# Redesigning a Minibinder Against Elongation Factor Ts

The target is elongation factor Ts from Bacteria candidate phyla, and the binder is a 67-residue minibinder.

Target sequence: MAIKEDIQKLRLLTGAGVMDCKRALEEAGGDFEKAEALVRERGIVIAEKKEGRKTGAGLLKTYMHNNRVGVLLEIRAETDFAVHSEQFQELSHNVAMQIAAMDPKNVDELMEEPYIKDASLTVRDLVKQTMGKVGENITVERFCRYEL

Starting binder sequence: GRRRDRRRARRIERLIDRLIDRHPGDPELRVAQRLFRKDVRRASPAQIRRVLRYHEQYLRDYIARHQ

The two are predicted to dock like this:
């Protein structure tokens, strides 16, 4: 039986629902690391089922570092509801900052980079986790990065 | 001279490291560190004092924003 404290911790770390976390802990025999990996993998599978849905809404996110590095990022979701969510806004900000810090050549390279705030995740993993949280497809369409 | 400039550069690098320790996970400081290392590496002897002053000013501004 999963204990309440482990379920709460797993929810905070993964953003998954209570039942998904409980099930993962039960399947892992109480092994928290295994349960976390199971939840992460399942969030990715859920996100993969949403891939291909049209993302007609979105925003342009900017990040400017001391007038030396500027990033303009186009990131989209299916509806304005998701775009206005805290989860989507946080993702957009963190991806723009990742671009500024790491200078990826293109979106494909960006998506495969270790995420600067948590290197156990790729940027792609972060996007898929957010898709699982908002319940919509999210696409990173394009960006530009200028550096003086 | 060159010895003075190297001491100043090391002080700036240590300040960046301390700020990163104080503000873990702040990507702004990662960008700042990257730009500092790049600018120092690329600077000619004629440019180095301007580079160091530029980065010191940025870090003072950062600190003021995060007090």
């Amino acid at each position: 039986m999963a204990i309440k404290e482990d379920i709460q911790k797993l929810r905070l770390l993964t953003g998954a629902g209570v039942m998904d976390c409980k099930r993962a802990l039960e399947e892992a025999g109480g092994d928290f690391e295994k349960a976390e990996a199971l939840v992460r993998e399942r969030g990715i599978v859920i996100a993969e089922k949403k891939e291909g849905r049209k993302t007609g809404a979105g925003l342009l996110k900017t990040y400017m570092h001391n007038n030396r590095v500027g990033v303009l990022l186009e990131i989209r979701a299916e509806t304005d509801f998701a775009v206005h969510s805290e989860q989507f806004q946080e993702l957009s900000h963190n991806v723009a900052m990742q671009i500024a810090a790491m200078d990826p050549k293109n979106v494909d390279e960006l998506m495969e980079e270790p995420y600067i705030k948590d290197a156990s995740l790729t940027v792609r993993d972060l996007v898929k986790q957010t898709m699982g949280k908002v319940g919509e497809n999210i696409t990173v369409e394009r960006f530009c990065r200028y550096e003086l | 001279g060159r010895r003075r400039d190297r001491r100043r550069a090391r002080r700036i690098e240590r300040l960046i490291d301390r700020l990163i320790d104080r503000h873990p996970g702040d990507p702004e400081l990662r960008v700042a560190q990257r730009l500092f290392r790049k600018d120092v590496r690329r600077a000619s002897p004629a440019q180095i004092r301007r580079v160091l002053r530029y980065h010191e000013q940025y870090l003072r501004d950062y600190i003021a924003r995060h007090q």

Every structure and every verdict on binding below was computed by a model, and none was measured in a laboratory.

## Step 1: Y54R

The first mutation replaced a tyrosine on helix 3 of the binder. Y54 hydrogen-bonded to the target's N66 and packed against its R68. Y54R put a positively charged side chain in that place.

The binding call for Y54R was improved relative to the starting design, so R54 entered the parent. The new arginine still packed on the target's R68, although the two like charges sat close together. The binder's D39 lost its salt bridge with R68, while V31 gained contact with M97 and R34 with A101. The contacts do not clearly explain the gain; perhaps the long arginine chain packed well enough to outweigh the repulsion.

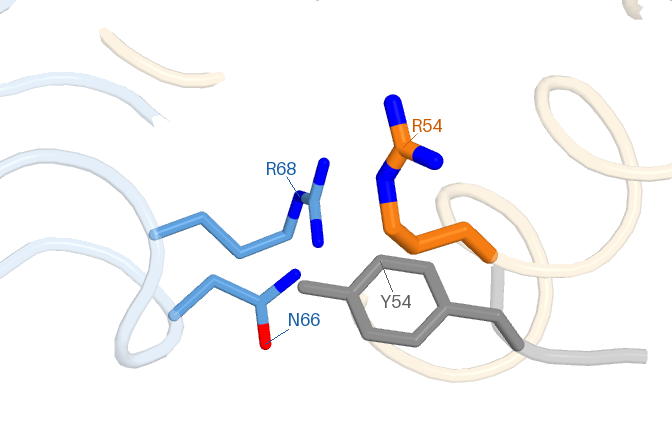
Y54R in close-up, with the old side chain in gray, the new one in orange and the target's N66 and R68 in blue. Each close-up shows one of several predicted models, with close polar atoms joined by dashes; the discussion ignores those that don't recur across predictions.

## Step 2: E28N and L35A

Two helix 2 residues changed together. E28 only grazed the target's Y63, H65 and M97, whereas L35 packed on H65 and V69. The mutations made E28 a neutral asparagine and cut L35 back to alanine.

The double variant was annotated as strongly affinity-lowering by prediction, and the parent stayed as it was. The model could not place the complex with confidence, so no new contacts can be read. Alanine offers less nonpolar surface than leucine, which may have contributed, but the pair was never separated.

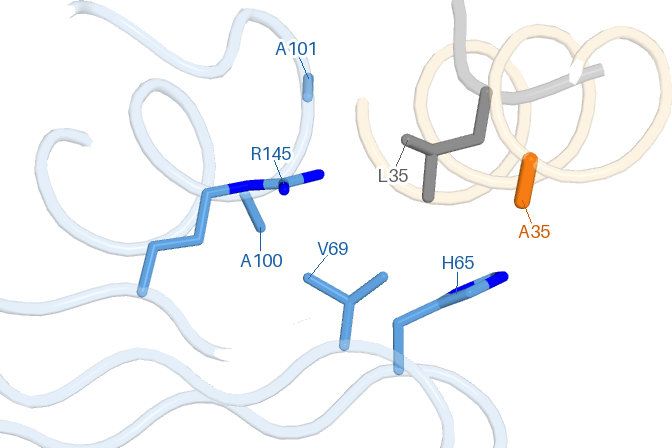
L35A in close-up, with the target's H65, V69, A100, A101 and R145.

## Step 3: E28W and L35F

The same two helix 2 positions now received large aromatic residues. In the parent, E28 still made only marginal contact with Y63, H65 and M97, and L35 lay against H65 and V69.

When introduced into this binder, E28W and L35F were predicted to impair binding severely, and neither was kept. Both new side chains found partners: W28 packed on the target's Y63, H65, A100 and A101, and F35 on R68, V69 and E147. The binder shifted, however, and P27 lost M97 and K117 while R30 lost I116. The added bulk probably forced that shift, at the expense of neighboring contacts.

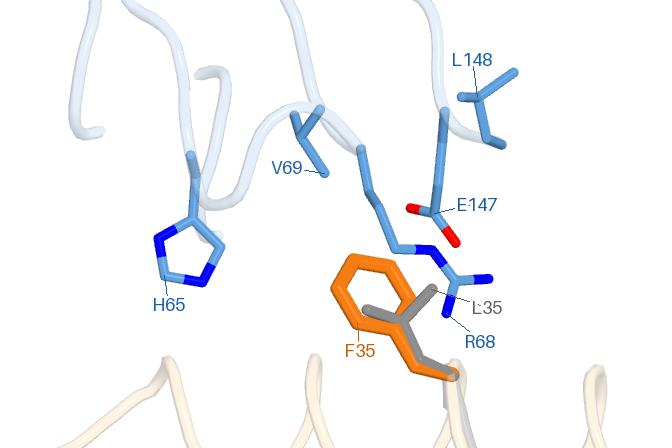
L35F in close-up, with the old binder laid onto the new pose and the target's H65, R68, V69, E147 and L148 shown.

## Step 4: E28I, A32T, R34F and Y58V

Four mutations came together, three on helix 2 and one on helix 3. E28 and A32 had only slight contact with the target, A32 at H65. R34 packed on A101 and M102, and Y58 on H65 and N66.

If the binder were given this set, it would likely bind the target much worse, so the parent was retained. No reliable placement emerged, and the new contacts are unknown. Valine is smaller than tyrosine and lacks its aromatic ring, so a weaker hold on H65 and N66 is one possible cause among several.

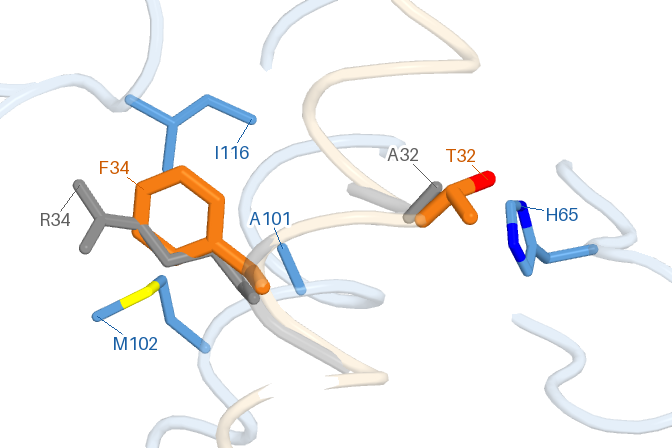
R34F and A32T in close-up, with the target's H65, A101, M102 and I116.

## Step 5: E28P, V31S, R34K and L35A

This set fell entirely on helix 2. V31 packed on the target's H65, M97, A100 and A101, R34 on A101 and M102, and L35 on H65 and V69; E28 lay at the edge of Y63, H65 and M97.

Predicted binding of this binder, given the four mutations, dropped sharply, and none was carried forward. The model again gave no trustworthy arrangement of the two chains. Serine and alanine together removed much of the nonpolar surface facing the target, which may be part of the reason. Proline, which tends to disturb helices, could also have contributed.

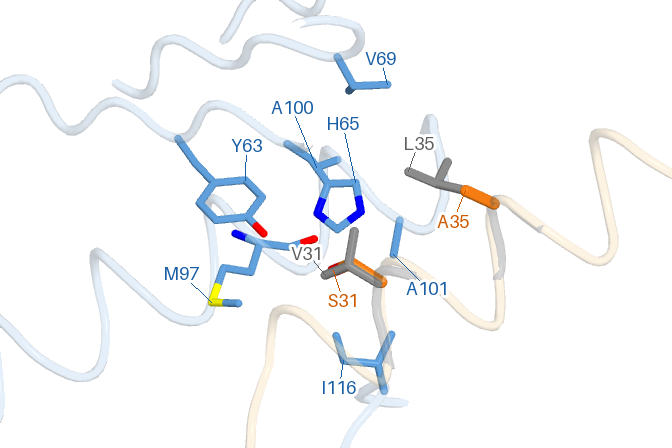
V31S and L35A in close-up, laid onto the earlier design's pose, with the target's Y63, H65, V69, M97, A100, A101 and I116.

## Step 6: R30L and R54E

R30, on helix 2, packed on the target's I116. R54, on helix 3, packed on R68 despite the like charge. The mutations made R30 a nonpolar leucine and reversed the charge at position 54.

In silico, the variant's affinity declined relative to the parent, which was kept. L30 packed on K117 instead of I116, and P27 lost its own contact with K117. E54 only brushed R68, though D39 regained its salt bridge with that residue. Opposite charge at position 54 evidently did not secure close packing, and the shorter glutamate may simply have reached less well.

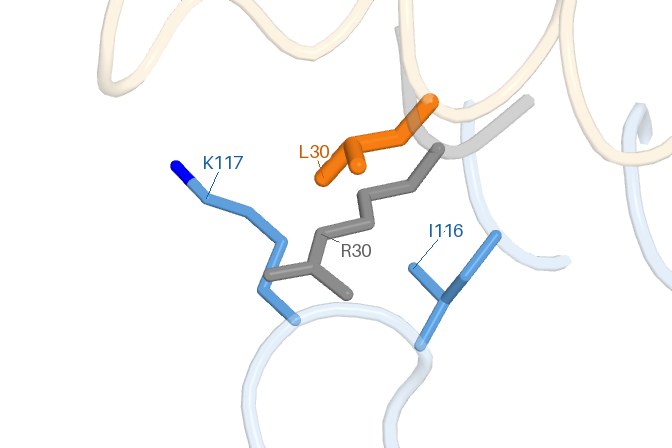
R30L in close-up, with the target's I116 and K117.

## Step 7: E28D, R30M, V31L and R54T

Three helix 2 mutations joined one on helix 3. E28 was peripheral, R30 packed on I116, V31 packed on H65, M97, A100 and A101, and R54 lay along R68.

The binding call for the set was unchanged relative to the parent, which therefore stayed in place. D28 hydrogen-bonded to the target's Y63 and H65, M30 kept I116, and L31 held H65, A100 and A101 while exchanging M97 for V69. T54 lost steady contact, and R34 lost both A101 and M102 as the binder shifted. Gains and losses may have offset one another, with positions 30 and 31 still carrying sizeable nonpolar side chains.

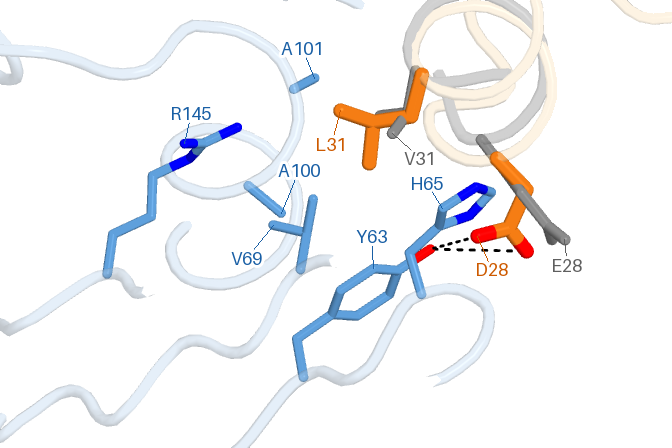
V31L and E28D in close-up, with the old binder laid onto the new pose and the target's Y63, H65, V69, A100, A101 and R145 shown.

## Step 8: E28D, L35E, D39Q and Y58Q

E28D appeared again, now with L35E and D39Q on helix 2 and Y58Q on helix 3. L35 packed on H65 and V69, and Y58 on H65 and N66. D39 sat near the target's E147, an unfavorable pairing of like charges.

The variant was annotated as strongly affinity-lowering in the prediction, and the parent was unchanged. No confident complex was produced. A charged glutamate is a poor replacement for leucine against V69, which may have mattered, but the four effects cannot be separated.

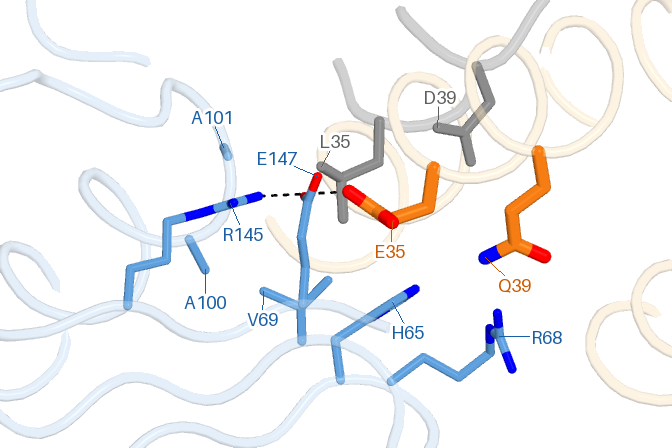
L35E and D39Q in close-up, with the target's H65, R68, V69, A100, A101, R145 and E147.

## Step 9: P27E and V31A

P27, at the beginning of helix 2, packed on the target's M97 and K117. V31, one turn further along, packed on H65, M97, A100 and A101. The mutations gave position 27 a negative charge and trimmed position 31.

When introduced into this binder, the pair was predicted to impair binding severely, so both were dropped. The model did not settle on a dependable pose. Alanine's smaller nonpolar surface is a plausible contributor, and a possible attraction between E27 and K117 was evidently not enough to compensate.

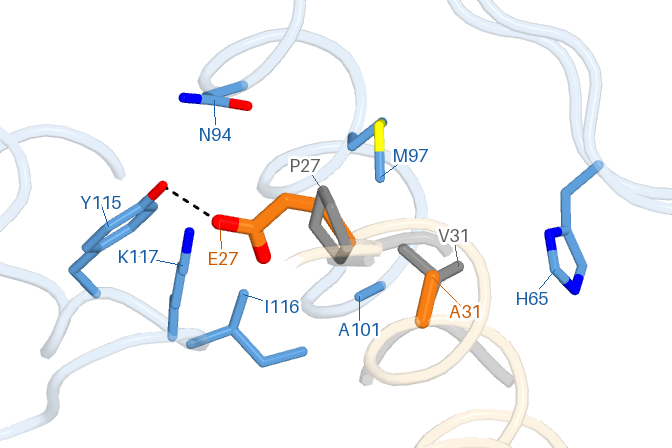
P27E and V31A in close-up, with the target's H65, N94, M97, A101, Y115, I116 and K117.

## Step 10: P24R, P27F, V31I and D39Y

P24, in the loop before helix 2, scarcely met K117. The other three mutations lay on helix 2, where P27 packed on M97 and K117, V31 on H65, M97, A100 and A101, and D39 sat near E147.

If the binder were given these mutations, it would likely bind the target much worse, and the parent was kept. Yet the modeled contacts looked rich. F27 packed on N94, M97, Q98, Y115, I116 and K117, I31 still covered H65, A100 and A101, and Y39 hydrogen-bonded to E147 and to the backbone of L148. The contacts do not explain the drop; strain from the bulky additions is only a possibility.

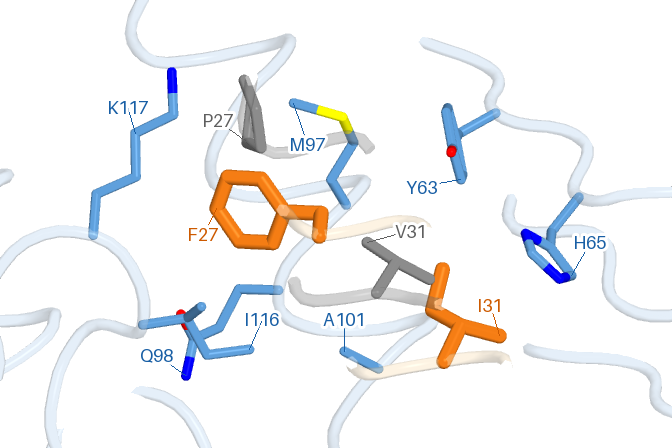
V31I and P27F in close-up, with the target's Y63, H65, M97, Q98, A101, I116 and K117.

## Step 11: V31S

This step tested position 31 alone. V31, on helix 2, packed on the target's H65, M97, A100 and A101, and the mutation substituted a small, polar serine.

Predicted binding of this binder, given V31S, dropped sharply, and valine was retained. The new contacts could not be read, because no confident pose was found. With nothing else changed, the loss belongs to this mutation. Serine probably gave up nonpolar contact with M97, A100 and A101 that valine had supplied.

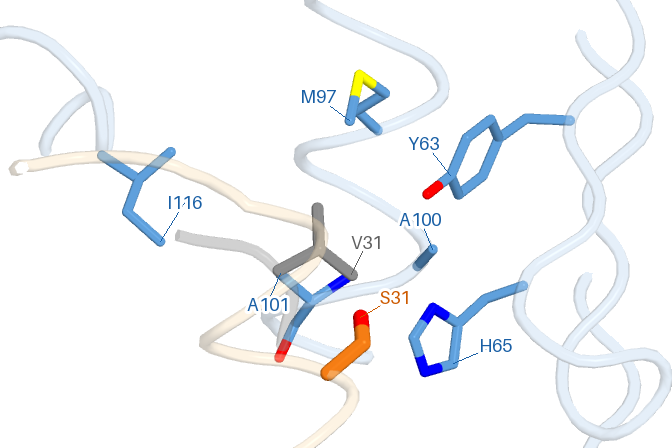
V31S in close-up, with the target's Y63, H65, M97, A100, A101 and I116.

## Step 12: E28D and Y58R

E28D returned, this time with Y58R on helix 3. E28 made marginal contact with Y63, H65 and M97, while Y58 packed on H65 and N66.

In silico, the variant's affinity declined greatly relative to the parent, which stayed as it was. The complex was not placed reliably. E28D had also been part of the set in step 7 that left predicted binding level, so the loss of the tyrosine ring beside H65 is the likelier cause, though the pair was not split.

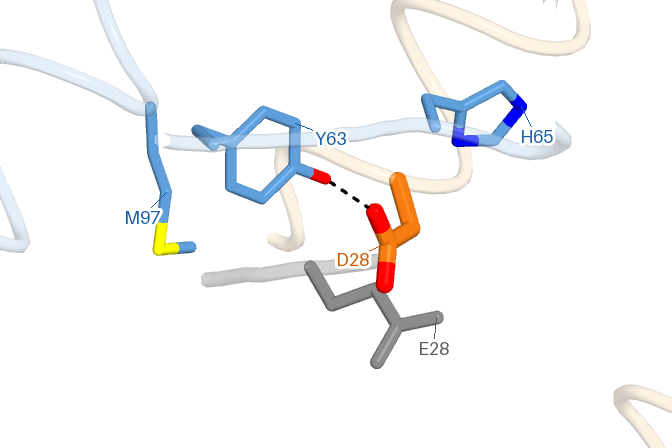
E28D in close-up, with the target's Y63, H65 and M97.

## Step 13: K38N and Y58H

K38, on helix 2, formed a salt bridge with the target's E147 while lying near the like-charged R145. Y58 packed on H65 and N66. The mutations replaced them with asparagine and with histidine, a smaller aromatic residue.

The binding call for K38N and Y58H was weakened relative to the parent, and neither was adopted. H58 still packed on H65 and N66, but N38 had no lasting contact with the target, and R30 lost I116. Losing the charge attraction to E147 is a reasonable explanation, though Y58H may share the blame.

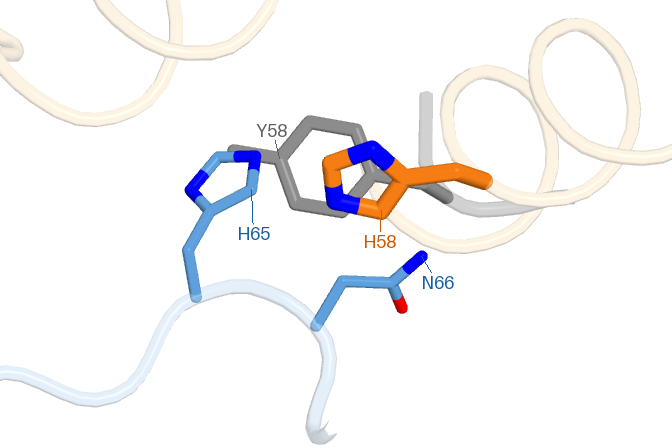
Y58H in close-up, with the target's H65 and N66.

## Step 14: R54N

Position 54 on helix 3 was now changed by itself. R54 packed on the target's R68 in spite of the like charge, and asparagine offered a shorter, neutral side chain.

Variant R54N was annotated as affinity-lowering by the model, so arginine remained. N54 made only light contact with N66, and the packing on R68 was gone. D39 recovered its salt bridge with R68, but this did not rescue the prediction. Asparagine was probably too short to replace arginine's contact.

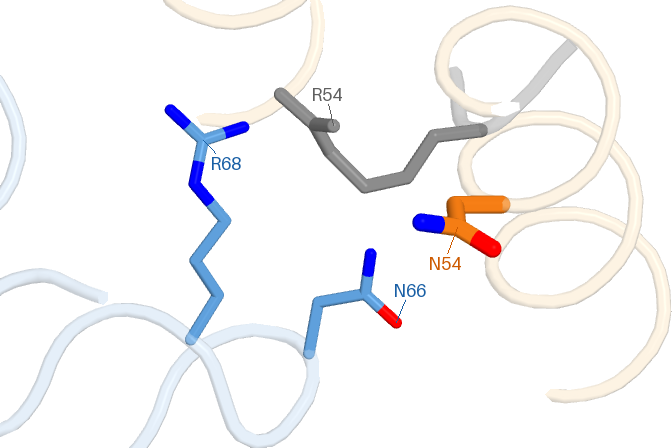
R54N in close-up, with the target's N66 and R68.

## Step 15: P27G and I48M

P27, at the beginning of helix 2, packed on M97 and K117. I48, on helix 3, had no steady contact with the target. The mutations removed the side chain at position 27 and exchanged one nonpolar residue for another at position 48.

When introduced into this binder, the pair was predicted to improve binding greatly, and both G27 and M48 joined the parent. G27 only skimmed M97, I116 and K117, M48 still did not touch the target, and V31 gained Y63. Direct contacts at the two sites do not account for the gain. Glycine's small size may have let neighboring residues settle closer, but I48M was not tested separately.

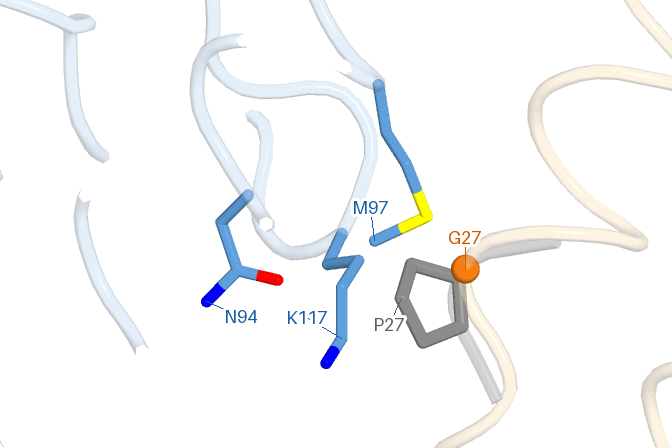
P27G in close-up, with the target's N94, M97 and K117.

## Step 16: E13R and V40I

Both mutations lay away from the interface. E13, on helix 1, and V40, on helix 2, had no steady contact with the target. One change reversed a charge, and the other slightly enlarged a nonpolar side chain.

If the binder were given E13R and V40I, it would likely bind the target no differently, and the parent was left alone. Neither new residue reached the target. That distance probably explains the flat prediction.

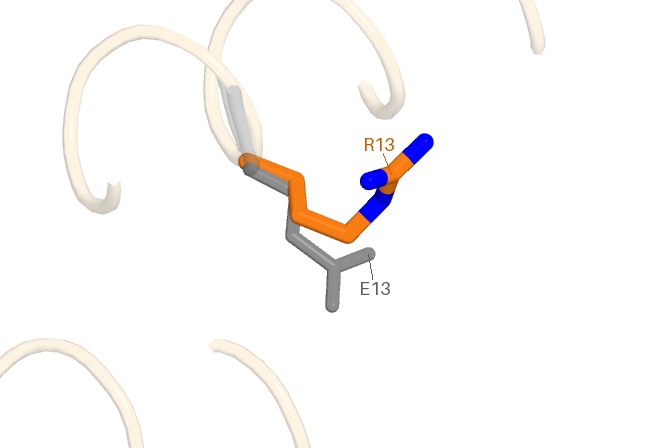
E13R in close-up, with no target residue close enough to be drawn.

## Step 17: R30A and R54Q

In the current parent, the side chain of R30 on helix 2 hydrogen-bonded to the backbone of the target's I116 and also packed on that residue. R54, on helix 3, packed on R68. Both arginines were replaced, by alanine and glutamine.

Predicted binding of this binder, given the pair, dropped sharply, and both arginines stayed. No confident pose was available to show what replaced their contacts. Alanine is too small to cover I116 as arginine did, which may account for part of the loss.

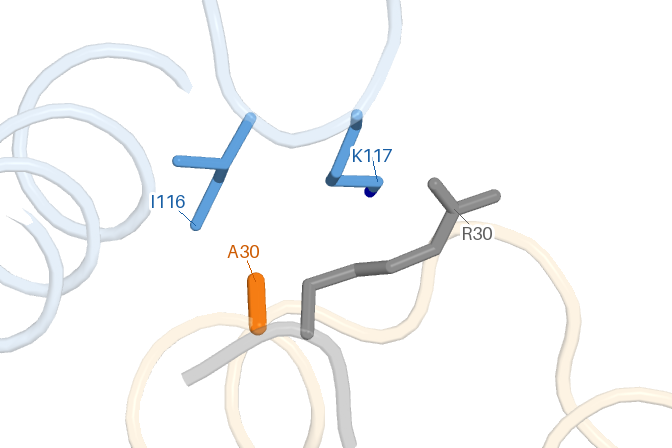
R30A in close-up, laid onto the earlier design's pose, with the target's I116 and K117.

## Step 18: V31T and A32N

V31 now packed on Y63, H65, M97, A100 and A101, while its helix 2 neighbor A32 lay at the margin of H65. Both mutations introduced polar groups.

In silico, the variant's affinity declined relative to the parent, and the original pair was kept. N32 gained a hydrogen bond to H65 and packed on it, but T31 lost Y63 and M97. Threonine is close to valine in size but more polar, so a poorer match to M97 is a likely factor.

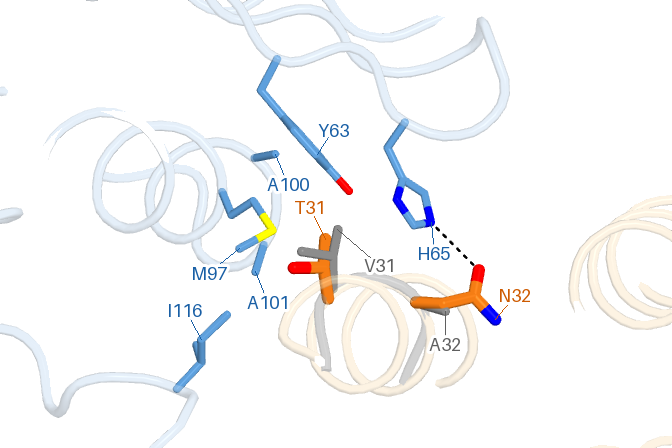
V31T and A32N in close-up, with the target's Y63, H65, M97, A100, A101 and I116.

## Step 19: R30Y, Q33R, R34A and P45G

Four mutations came together. On helix 2, R30 bonded to the backbone of I116 and packed on that residue, and R34 packed on A101 and M102. Q33, also on helix 2, and P45, in a loop, had no steady contact with the target.

The binding call for the set was improved relative to the parent, and all four mutations were carried forward. Y30 packed on both I116 and K117, and A34 kept A101 but gave up M102. R33 and G45 remained out of contact. The broad aromatic face of Y30 may have helped, though no single mutation can be credited.

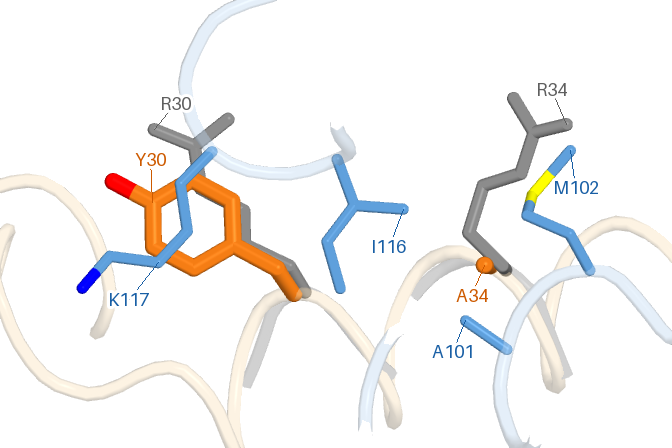
R30Y and R34A in close-up, with the target's A101, M102, I116 and K117.

## The resulting design

The best design was the one from step 19. It carried Y54R, P27G, I48M, R30Y, Q33R, R34A and P45G, and was predicted to bind far better than the starting binder.

Final binder sequence: GRRRDRRRARRIERLIDRLIDRHPGDGELYVARALFRKDVRRASGAQMRRVLRRHEQYLRDYIARHQ

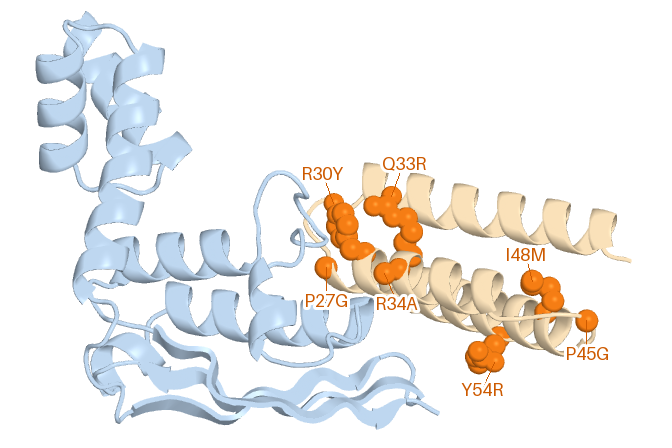
The whole final complex, with the target in pale blue, the binder in pale orange and the side chains that differ from the start as orange spheres.

## What this target wants from a binder

The predictions favor a nonpolar stripe on helix 2, centered on V31 and L35. V31 faces the target's Y63, H65, M97, A100 and A101. Serine there was sharply unfavorable on its own, and alanine and threonine appeared only in weakened variants. Leucine was tolerated within one set, so a medium-sized aliphatic residue seems the safest choice. L35 meets H65 and V69. Alanine, phenylalanine and glutamate all appeared there in much weaker variants, always with other changes, so keeping leucine is prudent but not proven necessary.

At the start of helix 2, the predictions favor little bulk at position 27, with the caveat that glycine arrived alongside I48M. In the final model, the neighboring G25 also forms a backbone hydrogen bond to K117. Position 30 needs a side chain large enough to cover I116 and, ideally, K117. Tyrosine did so in the best design, while alanine appeared in a much weaker one. At position 34, alanine's contact with A101 was compatible with the best prediction, so a large side chain does not appear essential.

Toward the other end of the interface, K38 is worth keeping for its salt bridge with the target's E147. On helix 3, Y58 packs on H65 and N66, and every set that replaced it was predicted to be weaker. R54 is the better-supported choice beside R68: it improved on tyrosine, and asparagine weakened it, each as a single change. Its benefit is not what charge alone would suggest.

What to avoid, then, is polarity or lost volume at position 31, changes of size or charge at position 35, and bulky additions that may shift the helix. A longer list of contacts is not a reliable guide either, since step 10 gained many and was still predicted to bind much worse.